Scientist: This patch of the target, a bacterial VOC family protein, poses a mixed problem. Helices offer leucine and alanine surface that a binder should cover with greasy side chains, but glutamine, serine and asparagine sit among them and want polar partners. A lysine and a glutamate add opposite charges. How does a nanobody, a single antibody domain, satisfy all of that?

Colleague: Through its three binding loops, CDR1 to CDR3. Keep in mind that the structures and the verdicts we discuss are all calculated, and nothing has been measured in a laboratory.

Scientist: Here are the two chains, each numbered straight along its sequence rather than by an antibody scheme.
Target sequence: MIDHFEIKVVAFEECRVFYKNVLEPLGIELKWSDENAAGFGLSSEPNVRFLIEKGVSNSKCHIAFSASNKLQVSAFHQAGLSLGGKCNGKPGLRKHYAPNYYAAFLIDPEGNNVESVVYL
Starting binder sequence: QVQLVESGGGLVQAGGSLRLSCAASGFTSDFLILYWYRQAPGKEREWVAAILLSGGETEYADSVKGRFTISRDNAKNTVYLQMNSLKPEDTAVYYCYVRHRQDYWGQGTQVTVSA

Structure prediction before any mutation:
């Protein structure tokens, strides 16, 4: 499937802090960072799976990160709101997607739609 | 450094109650989830209950729903597991667990439910 995914962001420092904090409840940690890029991956693996890089961004994207339970979806959402992220959908079932689809949505500092989801 | 210390285990008759405590300190974030797990002799650890430390959504394993309640006292940095209507099959060592950059497990507290 997808080995890794990268986005470009203008507000790099703000995005690094945002992603570090919203991904940690999902078991995804900052693996490395410098002034221009940051790499994230599962705490259980050495691999980097998600990257942000300082640069010009012209398009907004939608990214969904897997959660293991509903509490992780809630923690993701609360962490983002505490860091100035915007709610784009409260934690809850999305029955129109699937009967067991439980998700929350945030707008990151770059304007991307960021989701956490678990299938109950 | 994160520290987890369980207490409140003991011997109780079936149908009885116990309240376990997990004293939890050293966190740098309130968006952590504290889990209770248990391990019976000869079995793998199984998840029991979880609470979001930032005020308090909870989840329970089906085997304990309606009998166990997880809660938090933020002033004391303590998470509780209230165990009611105890059954012999609830006999296990109970552990609290947090993931915060790495796995943190308490040392465990024994719960024994006699028939």
């Amino acid at each position: 499937m997808i080995d890794h995914f990268e986005i470009k962001v203008v507000a790099f420092e703000e995005c690094r802090v945002f992603y570090k904090n919203v991904l940690e409840p999902l078991g995804i940690e900052l693996k490395w960072s410098d002034e221009n890029a940051a790499g994230f991956g599962l705490s259980s693996e050495p691999n980097v799976r998600f990257l942000i890089e300082k640069g010009v961004s012209n398009s907004k994207c939608h990214i969904a990160f897997s959660a293991s339970n509903k509490l992780q979806v809630s923690a993701f959402h609360q962490a983002g709101l505490s860091l100035g992220g915007k709610c784009n959908g409260k934690p809850g079932l999305r029955k129109h997607y699937a009967p067991n689809y439980y998700a929350a949505f945030l707008i990151d500092p770059e304007g991307n739609n960021v989701e956490s989801v678990v299938y109950l | 450094q994160v520290q987890l210390v369980e207490s409140g285990g003991g011997l109780v008759q079936a149908g009885g109650s116990l309240r376990l405590s997990c004293a939890a300190s050293g966190f740098t974030s309130d968006f952590l989830i504290l889990y209770w797990y248990r391990q019976a002799p000869g079995k793998e650890r199984e998840w029991v209950a979880a609470i979001l430390l930032s005020g308090g959504e909870t989840e329970y394993a089906d085997s304990v729903k309606g009998r166990f309640t997880i809660s938090r006292d933020n002033a004391k940095n303590t998470v509780y597991l209230q165990m009611n209507s105890l059954k012999p099959e609830d006999t296990a060592v109970y552990y609290c667990y947090v993931r915060h950059r790495q796995d943190y497990w308490g040392q465990g507290t024994q719960v024994t439910v006699s028939a």

Colleague: In the starting model, binder F31 and I33 in CDR1 and L52 in CDR2 cover the greasy surface around target L71, A75 and A79. Around them, binder Y35, S54 and E57 hydrogen-bond to target N69, Q78 and S74, and E59 pairs its charge with target K70. In CDR3, R99 reaches target S43 and H100 reaches E24. That is the first baseline.

Scientist: Start with S54T/R101K. S54, in CDR2, hydrogen-bonds to target Q78, while R101, in CDR3, only grazes E24 and E29. Tell me plainly whether this variant is predicted to help or harm binding.

Colleague: Neither, really; it is predicted to bind about as well, so the baseline stays. T54 makes only slight contact with Q78, while K101 gains a hydrogen bond to E24 through its backbone. Both changes are conservative, one keeping a hydroxyl and the other a positive charge, which probably explains the small effect.

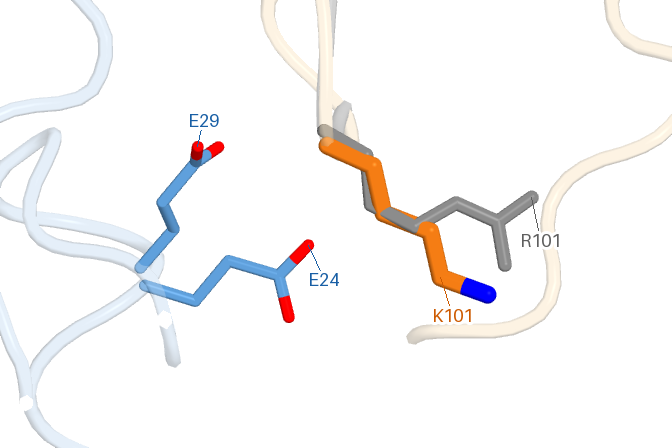
Close-up of R101K near target E24 and E29, with the old side chain gray, the new one orange and the target's residues blue. Throughout, dashed lines are the polar contacts of just the one model drawn; the discussion ignores those that don't recur across predictions.

Scientist: Next, F31Y/Y35L, both in CDR1. F31 lies against target Q78, A79 and S82, and Y35 hydrogen-bonds to N69. Is predicted binding better after that, or not?

Colleague: Not. It's much worse, and neither change is kept. The model can't place the new side chains reliably, so their contacts are unknown. L35 has no polar group to offer N69, which may be part of the trouble, but the pair doesn't show which change does the damage.

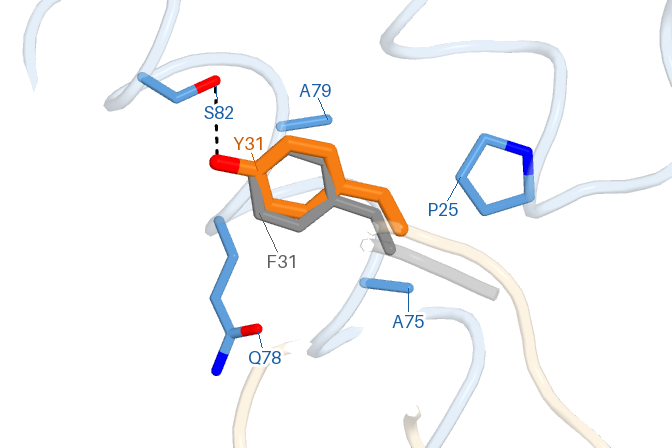
Close-up of F31Y, with target P25, A75, Q78, A79 and S82 drawn.

Scientist: Take I33E by itself. I33, in CDR1, rests on target L71 and Q72. How would the change alter the binder's predicted engagement with the target?

Colleague: It weakens it severely, so I33 stays. No dependable placement comes out for E33. The likely reason is that a charged side chain is a poor replacement for a greasy one beside a leucine.

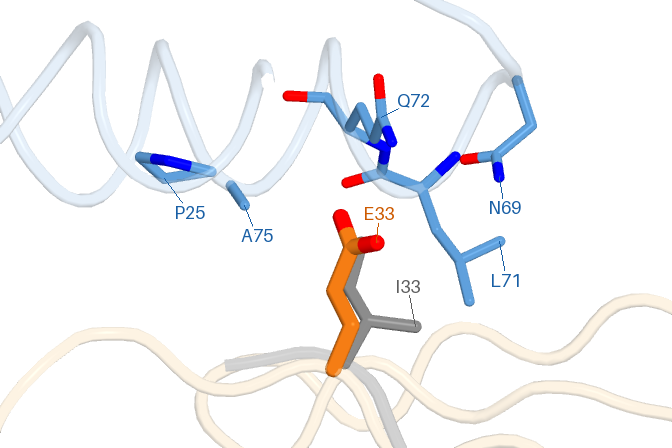
Close-up of I33E, laid onto the earlier design's pose, with target N69, L71, Q72 and A75 drawn.

Scientist: Now Y35T/H100R. Y35 has its hydrogen bond to target N69, and H100, in CDR3, has one to E24. Is the binder improved, as far as the predictions go?

Colleague: It appears not; expected binding is far worse, and the baseline is unchanged. The modelled positions of T35 and R100 are too uncertain to interpret. An arginine near a glutamate looks reasonable on charge, so my tentative suspicion falls on T35, which is much smaller than tyrosine and has no ring. The pair can't prove it.

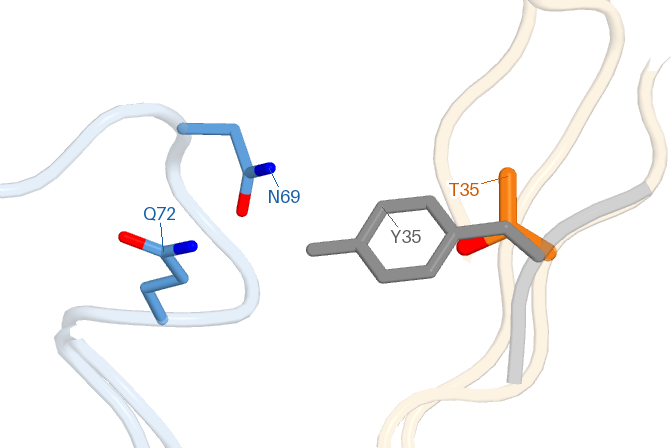
Close-up of Y35T, with target N69 and Q72 drawn.

Scientist: What about Y35W/E57D? Y35 is the N69 partner again. E57, in CDR2, lies on target L71 and hydrogen-bonds to S74. Is this variant a predicted upgrade over the baseline?

Colleague: No, it's a steep downgrade, and it is dropped. Neither new residue can be positioned with confidence. Tryptophan keeps an aromatic ring but loses the hydroxyl, and aspartate keeps the charge on a shorter side chain. Either loss could matter, and the result doesn't separate them.

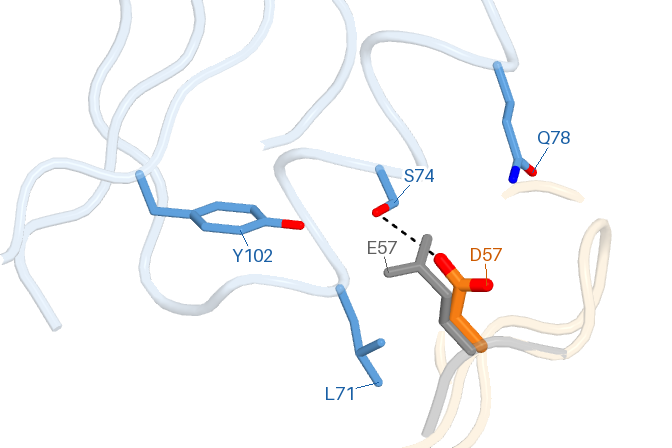
Close-up of E57D, with target L71, S74, Q78 and Y102 drawn.

Scientist: L52V is a single, subtle change. L52, in CDR2, sits against target S74 and A75. Would you tell me whether the variant is predicted to bind more tightly or more loosely than the baseline?

Colleague: More loosely, unfortunately, and by a wide margin, so L52 remains. The pose is too unsure to show what V52 touches. Valine is just as greasy but smaller, so the likeliest reading is that it fills less of the space against the helix.

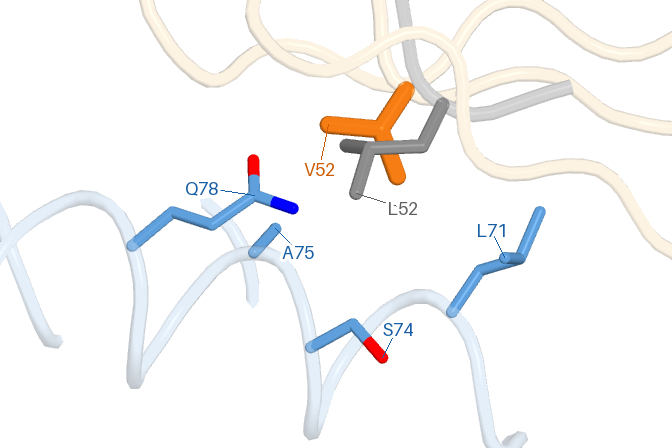
Close-up of L52V, with target L71, S74, A75 and Q78 drawn.

Scientist: The same position again, in L52R/S54N. L52 covers S74 and A75 of the target, and S54 hydrogen-bonds to Q78. Does this pair help or harm predicted binding?

Colleague: It harms it badly, and the baseline carries on as before. I can't name contacts for R52 or N54, because the model doesn't settle on a position for either. A bulky positive charge where leucine meets an alanine is a plausible cause, though N54 may contribute.

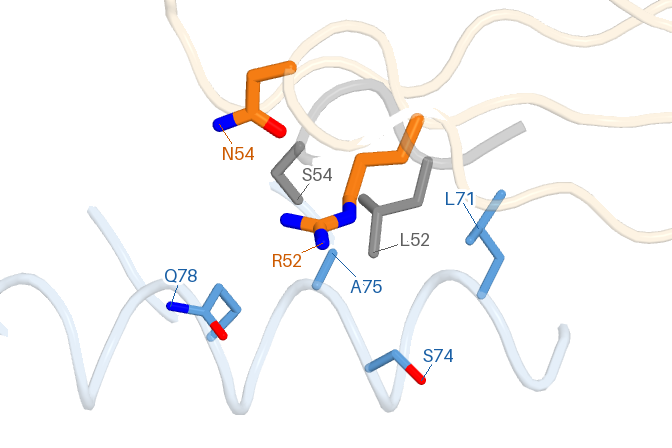
Close-up of L52R and S54N, with target L71, S74, A75 and Q78 drawn.

Scientist: Y35K tests the tyrosine alone. Lysine can still hydrogen-bond, as Y35 does to target N69. Is predicted binding better, or not?

Colleague: Not. It's far worse, and Y35 is retained. K35 has no trustworthy position. Since nothing else changes, the loss belongs to this position. Being able to hydrogen-bond is evidently not enough; lysine lacks the aromatic ring and brings a charge, and either may be to blame.

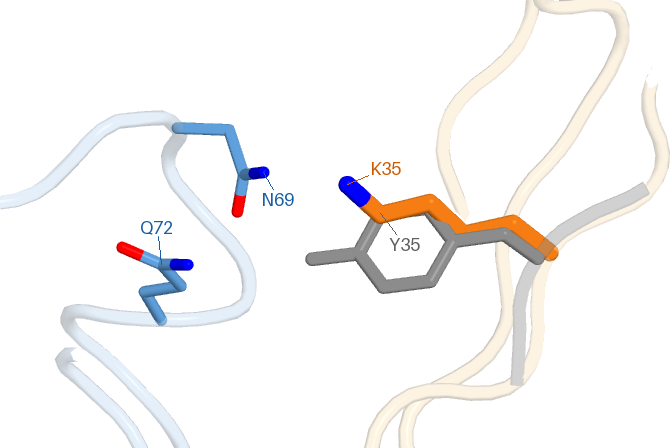
Close-up of Y35K, with target N69 and Q72 drawn.

Scientist: Then F31L/I51R. F31 lies on target Q78, A79 and S82, and I51, in CDR2, just brushes L71. How does the predicted engagement change?

Colleague: It weakens, plainly though not drastically, so neither change goes forward. L31 still covers Q78 and A79 but no longer S82. R51 brushes L71 much as isoleucine did, and I33 additionally reaches A75. Leucine is smaller than phenylalanine and not aromatic, which may explain some of the loss, but R51 could share the blame.

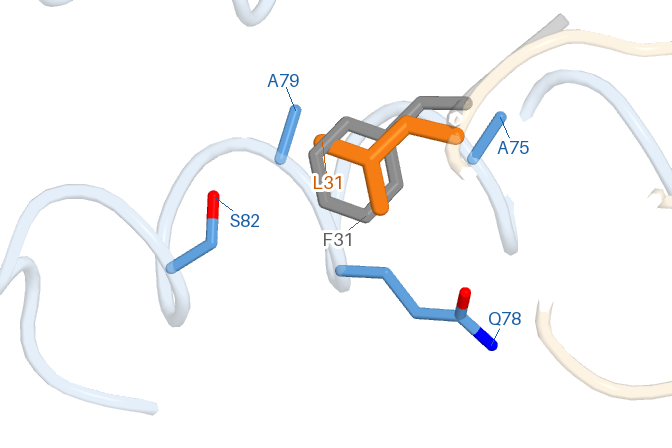
Close-up of F31L, with target A75, Q78, A79 and S82 drawn.

Scientist: Consider Y35E/R99P. Y35 bonds to target N69; R99, in CDR3, both hydrogen-bonds to S43 and lies against it. Do the predictions call this an improvement?

Colleague: It appears not; binding is expected to worsen, and the baseline holds. The placement of E35 and P99 is unreliable. Proline's side chain can't hydrogen-bond to S43 as arginine's can, and glutamate has no ring, so both changes give something up. Their shares can't be told apart.

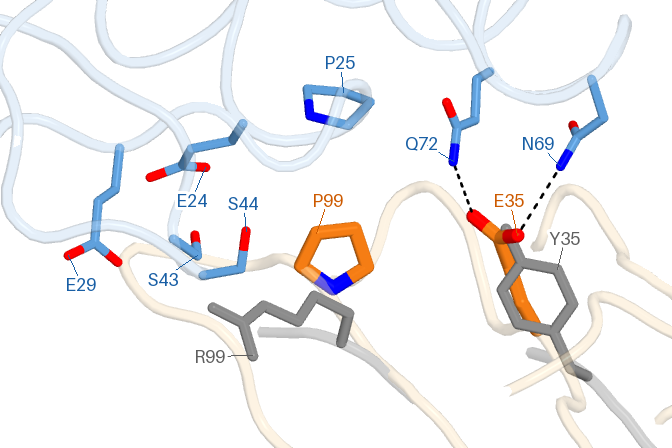
Close-up of Y35E and R99P, with target E24, S43, N69 and Q72 among the residues drawn.

Scientist: I33V/Y35P stays within CDR1. I33 rests on target L71 and Q72, and Y35 holds N69. Is it a predicted upgrade?

Colleague: No, it's a large downgrade, and both original residues stay. Once more the model offers no firm contacts for the new pair. Valine is a mild substitution, whereas proline removes both the ring and the hydroxyl, so P35 is the likelier culprit, without proof.

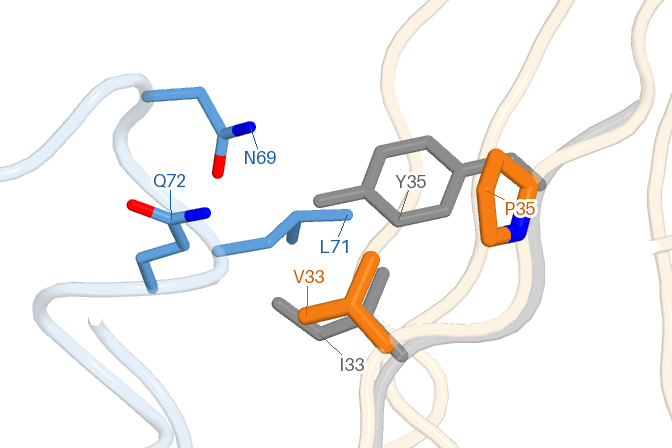
Close-up of I33V and Y35P, with target N69, L71 and Q72 drawn.

Scientist: And F31M/I33T? F31 covers target Q78, A79 and S82, while I33 covers L71 and Q72. Is this variant predicted to bind more tightly or more loosely than the baseline?

Colleague: Much more loosely, so it is set aside. Neither M31 nor T33 has a pose worth interpreting. Methionine is greasy but not aromatic, and threonine is smaller and more polar than isoleucine. Together they probably weaken the greasy contact, but I can't divide the loss between them.

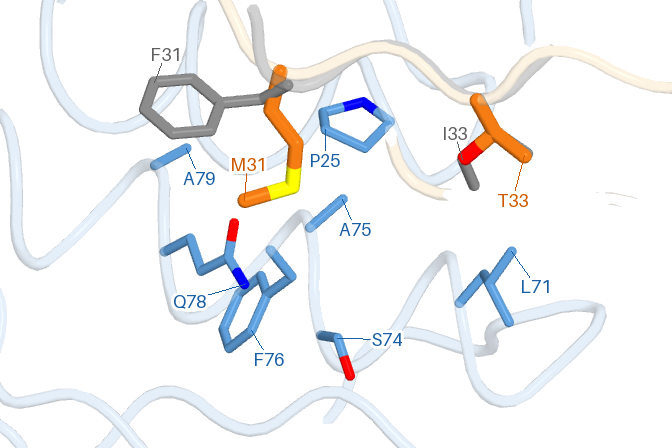
Close-up of F31M and I33T, laid onto the earlier design's pose, with target L71, A75, Q78 and A79 among the residues drawn.

Scientist: Over to CDR3 with R99H/H100E. R99 hydrogen-bonds to target S43 and lies against it; H100 hydrogen-bonds to E24. Help or harm, by the predictions?

Colleague: It helps. Predicted binding is better, and both changes carry forward into a new baseline. H99 keeps the hydrogen bond to S43 but not the broader contact, and E100 has no lasting contact with the target. The listed contacts don't explain the gain, especially with a glutamate replacing a partner of E24, and the two changes can't be credited separately.

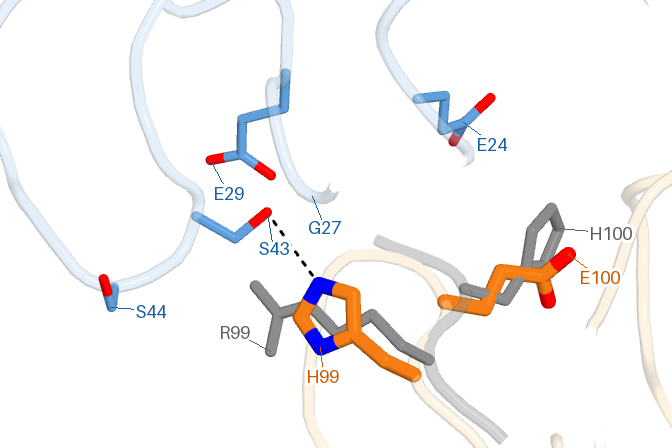
Close-up of R99H and H100E, with target E24, G27, E29, S43 and S44 drawn.

Scientist: On that new baseline, try Y35S/S54T. Y35 still bonds to target N69 and S54 to Q78. Is predicted binding better, or not?

Colleague: Not. It's far worse, and the baseline keeps Y35 and S54. S35 has no steady contact with the target, T54 barely meets Q78, and E59 no longer lies against K70. S54T was roughly neutral when paired with R101K, so losing the tyrosine is the likelier cause; serine keeps a hydroxyl but is too small to replace it.

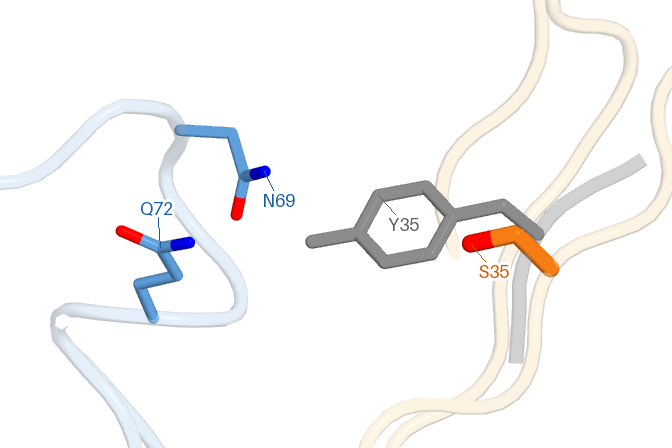
Close-up of Y35S, with target N69 and Q72 drawn.

Scientist: Now two positive charges in CDR2, S54R/E57K. S54 bonds to target Q78; E57 bonds to S74 and lies on L71. What happens to the predicted engagement?

Colleague: It weakens greatly, so neither is adopted. R54 makes only slight contact with Q78 and S82, K57 only slight contact with L71 and S74, and F31 loses S82. E100 also ends up near target E24, two like charges together. Two small or well-matched polar contacts seem to be traded for long, loosely held side chains.

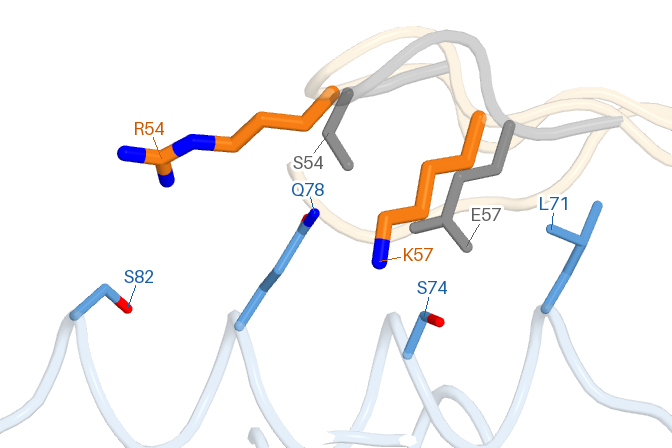
Close-up of S54R and E57K, with target L71, S74, Q78 and S82 drawn.

Scientist: L52F/R101L next. L52 covers target S74 and A75. R101 now pairs its charge with E24, although it also sits near K20, a like charge. Is the binder improved on paper?

Colleague: It appears not; predicted binding is far worse, and the baseline is untouched. F52 and L101 can't be located with any certainty. Phenylalanine may be too bulky for leucine's place, and L101 can't pair with E24's charge. Either could account for the drop.

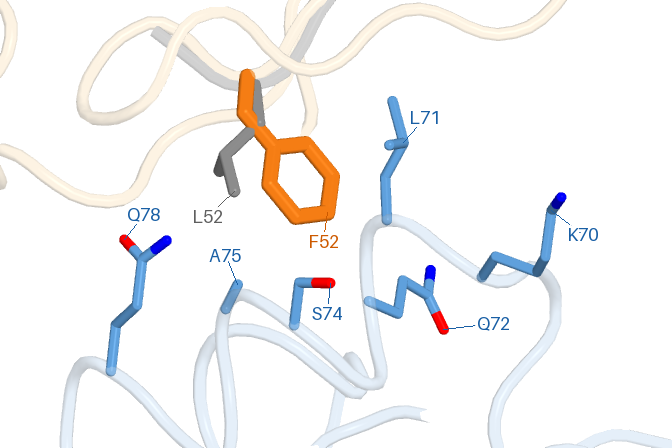
Close-up of L52F, laid onto the earlier design's pose, with target L71, S74, A75 and Q78 among the residues drawn.

Scientist: E57N isolates that glutamate, which bonds to target S74 and lies on L71. Is it a predicted upgrade?

Colleague: No, it's a severe downgrade, and E57 stays. N57 has no clear modelled contacts, but with only one change the loss is its own. Asparagine is polar yet shorter and uncharged, so glutamate's reach, its charge, or both probably matter.

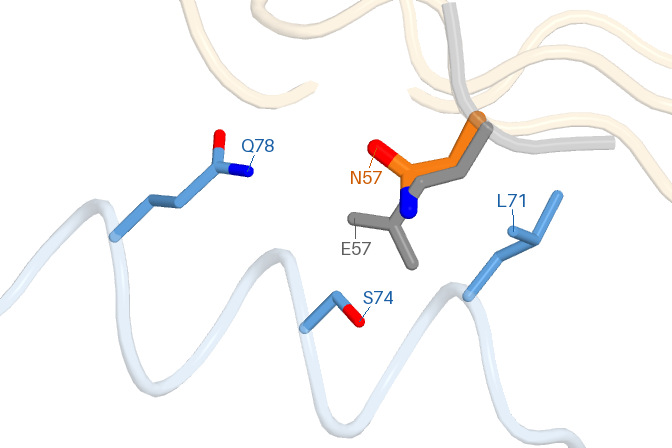
Close-up of E57N, with target L71, S74 and Q78 drawn.

Scientist: F31V, alone this time. F31 lies on target Q78, A79 and S82. More tightly or more loosely than the baseline, by prediction?

Colleague: More loosely, by a plain but not extreme amount, so F31 is kept. V31 still covers Q78 and A79 and picks up A75, but it loses S82. The smaller side chain, without a ring, presumably covers the surface less well.

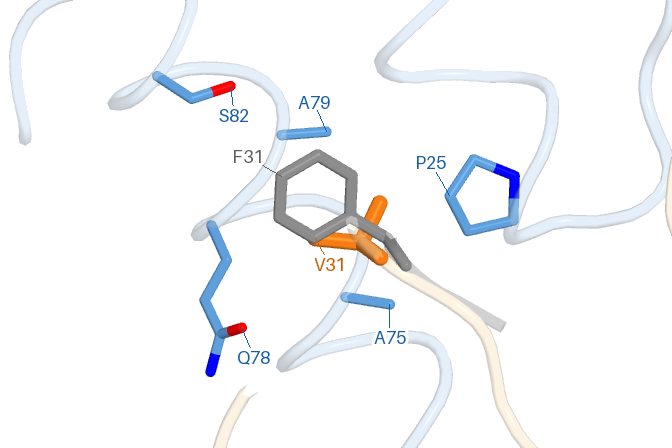
Close-up of F31V, with target P25, A75, Q78, A79 and S82 drawn.

Scientist: G55S, in CDR2. G55 has no steady contact with the target. Does adding a small hydroxyl side chain help or harm predicted binding?

Colleague: It helps. Predicted binding is better, and G55S joins R99H/H100E in the baseline. S55 only grazes Q78. A small polar group suits a glutamine neighbor, but so slight a contact doesn't fully explain the gain.

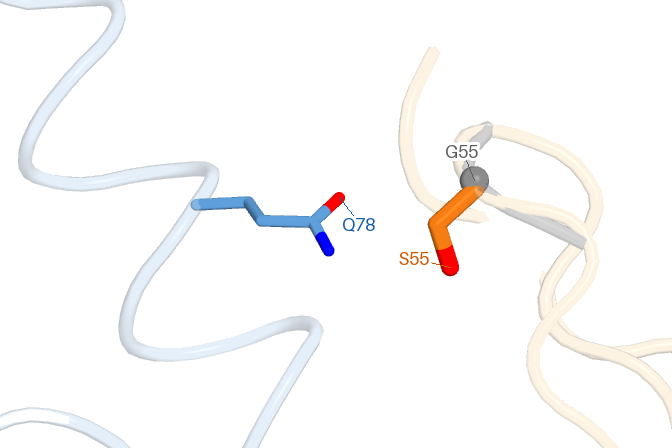
Close-up of G55S, with target Q78 drawn.

Scientist: So where does that leave the design?

Colleague: That variant is the overall best, carrying R99H, H100E and G55S. It is predicted to bind far better than the starting design, though confidence in its modelled interface is only moderate.
Final binder sequence: QVQLVESGGGLVQAGGSLRLSCAASGFTSDFLILYWYRQAPGKEREWVAAILLSSGETEYADSVKGRFTISRDNAKNTVYLQMNSLKPEDTAVYYCYVHERQDYWGQGTQVTVSA

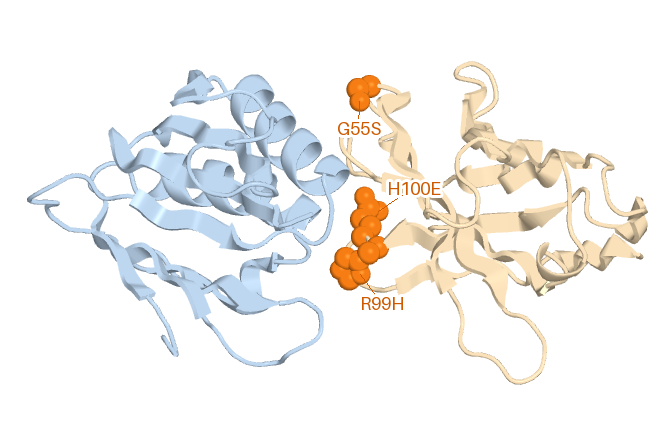
The whole final complex, with the target pale blue, the binder pale orange and the side chains that differ from the start shown as orange spheres.

Scientist: What does this target want from a binder, then?

Colleague: The predictions favor a greasy core with exact polar contacts around it. At 31, keep phenylalanine: valine alone is worse, and leucine, methionine and tyrosine all sit in losing pairs. At 33, keep isoleucine and avoid charge; valine and threonine were seen only in pairs. At 52, leucine looks closely fitted, since even valine alone costs a lot.

Scientist: And the polar positions?

Colleague: Keep Y35 facing target N69. Every replacement tried there loses, though only lysine was tested alone. Keep E57 for S74, because asparagine alone fails badly. At 54, favor a small hydroxyl side chain facing Q78; threonine was neutral in one pair, while asparagine and arginine appeared only in losing ones. Serine at 55 is favored. E59, beside K70, was never varied, so its importance is untested.

Scientist: And CDR3?

Colleague: It looks more open to change. Histidine at 99 with glutamate at 100 is favored as a pair, for reasons the contacts leave unclear. At 101, a positive charge near E24 seems sensible: lysine was tolerated in a neutral pair, and leucine appeared only in a losing one. Above all, avoid putting charge into the greasy center or shrinking the side chains that fill it.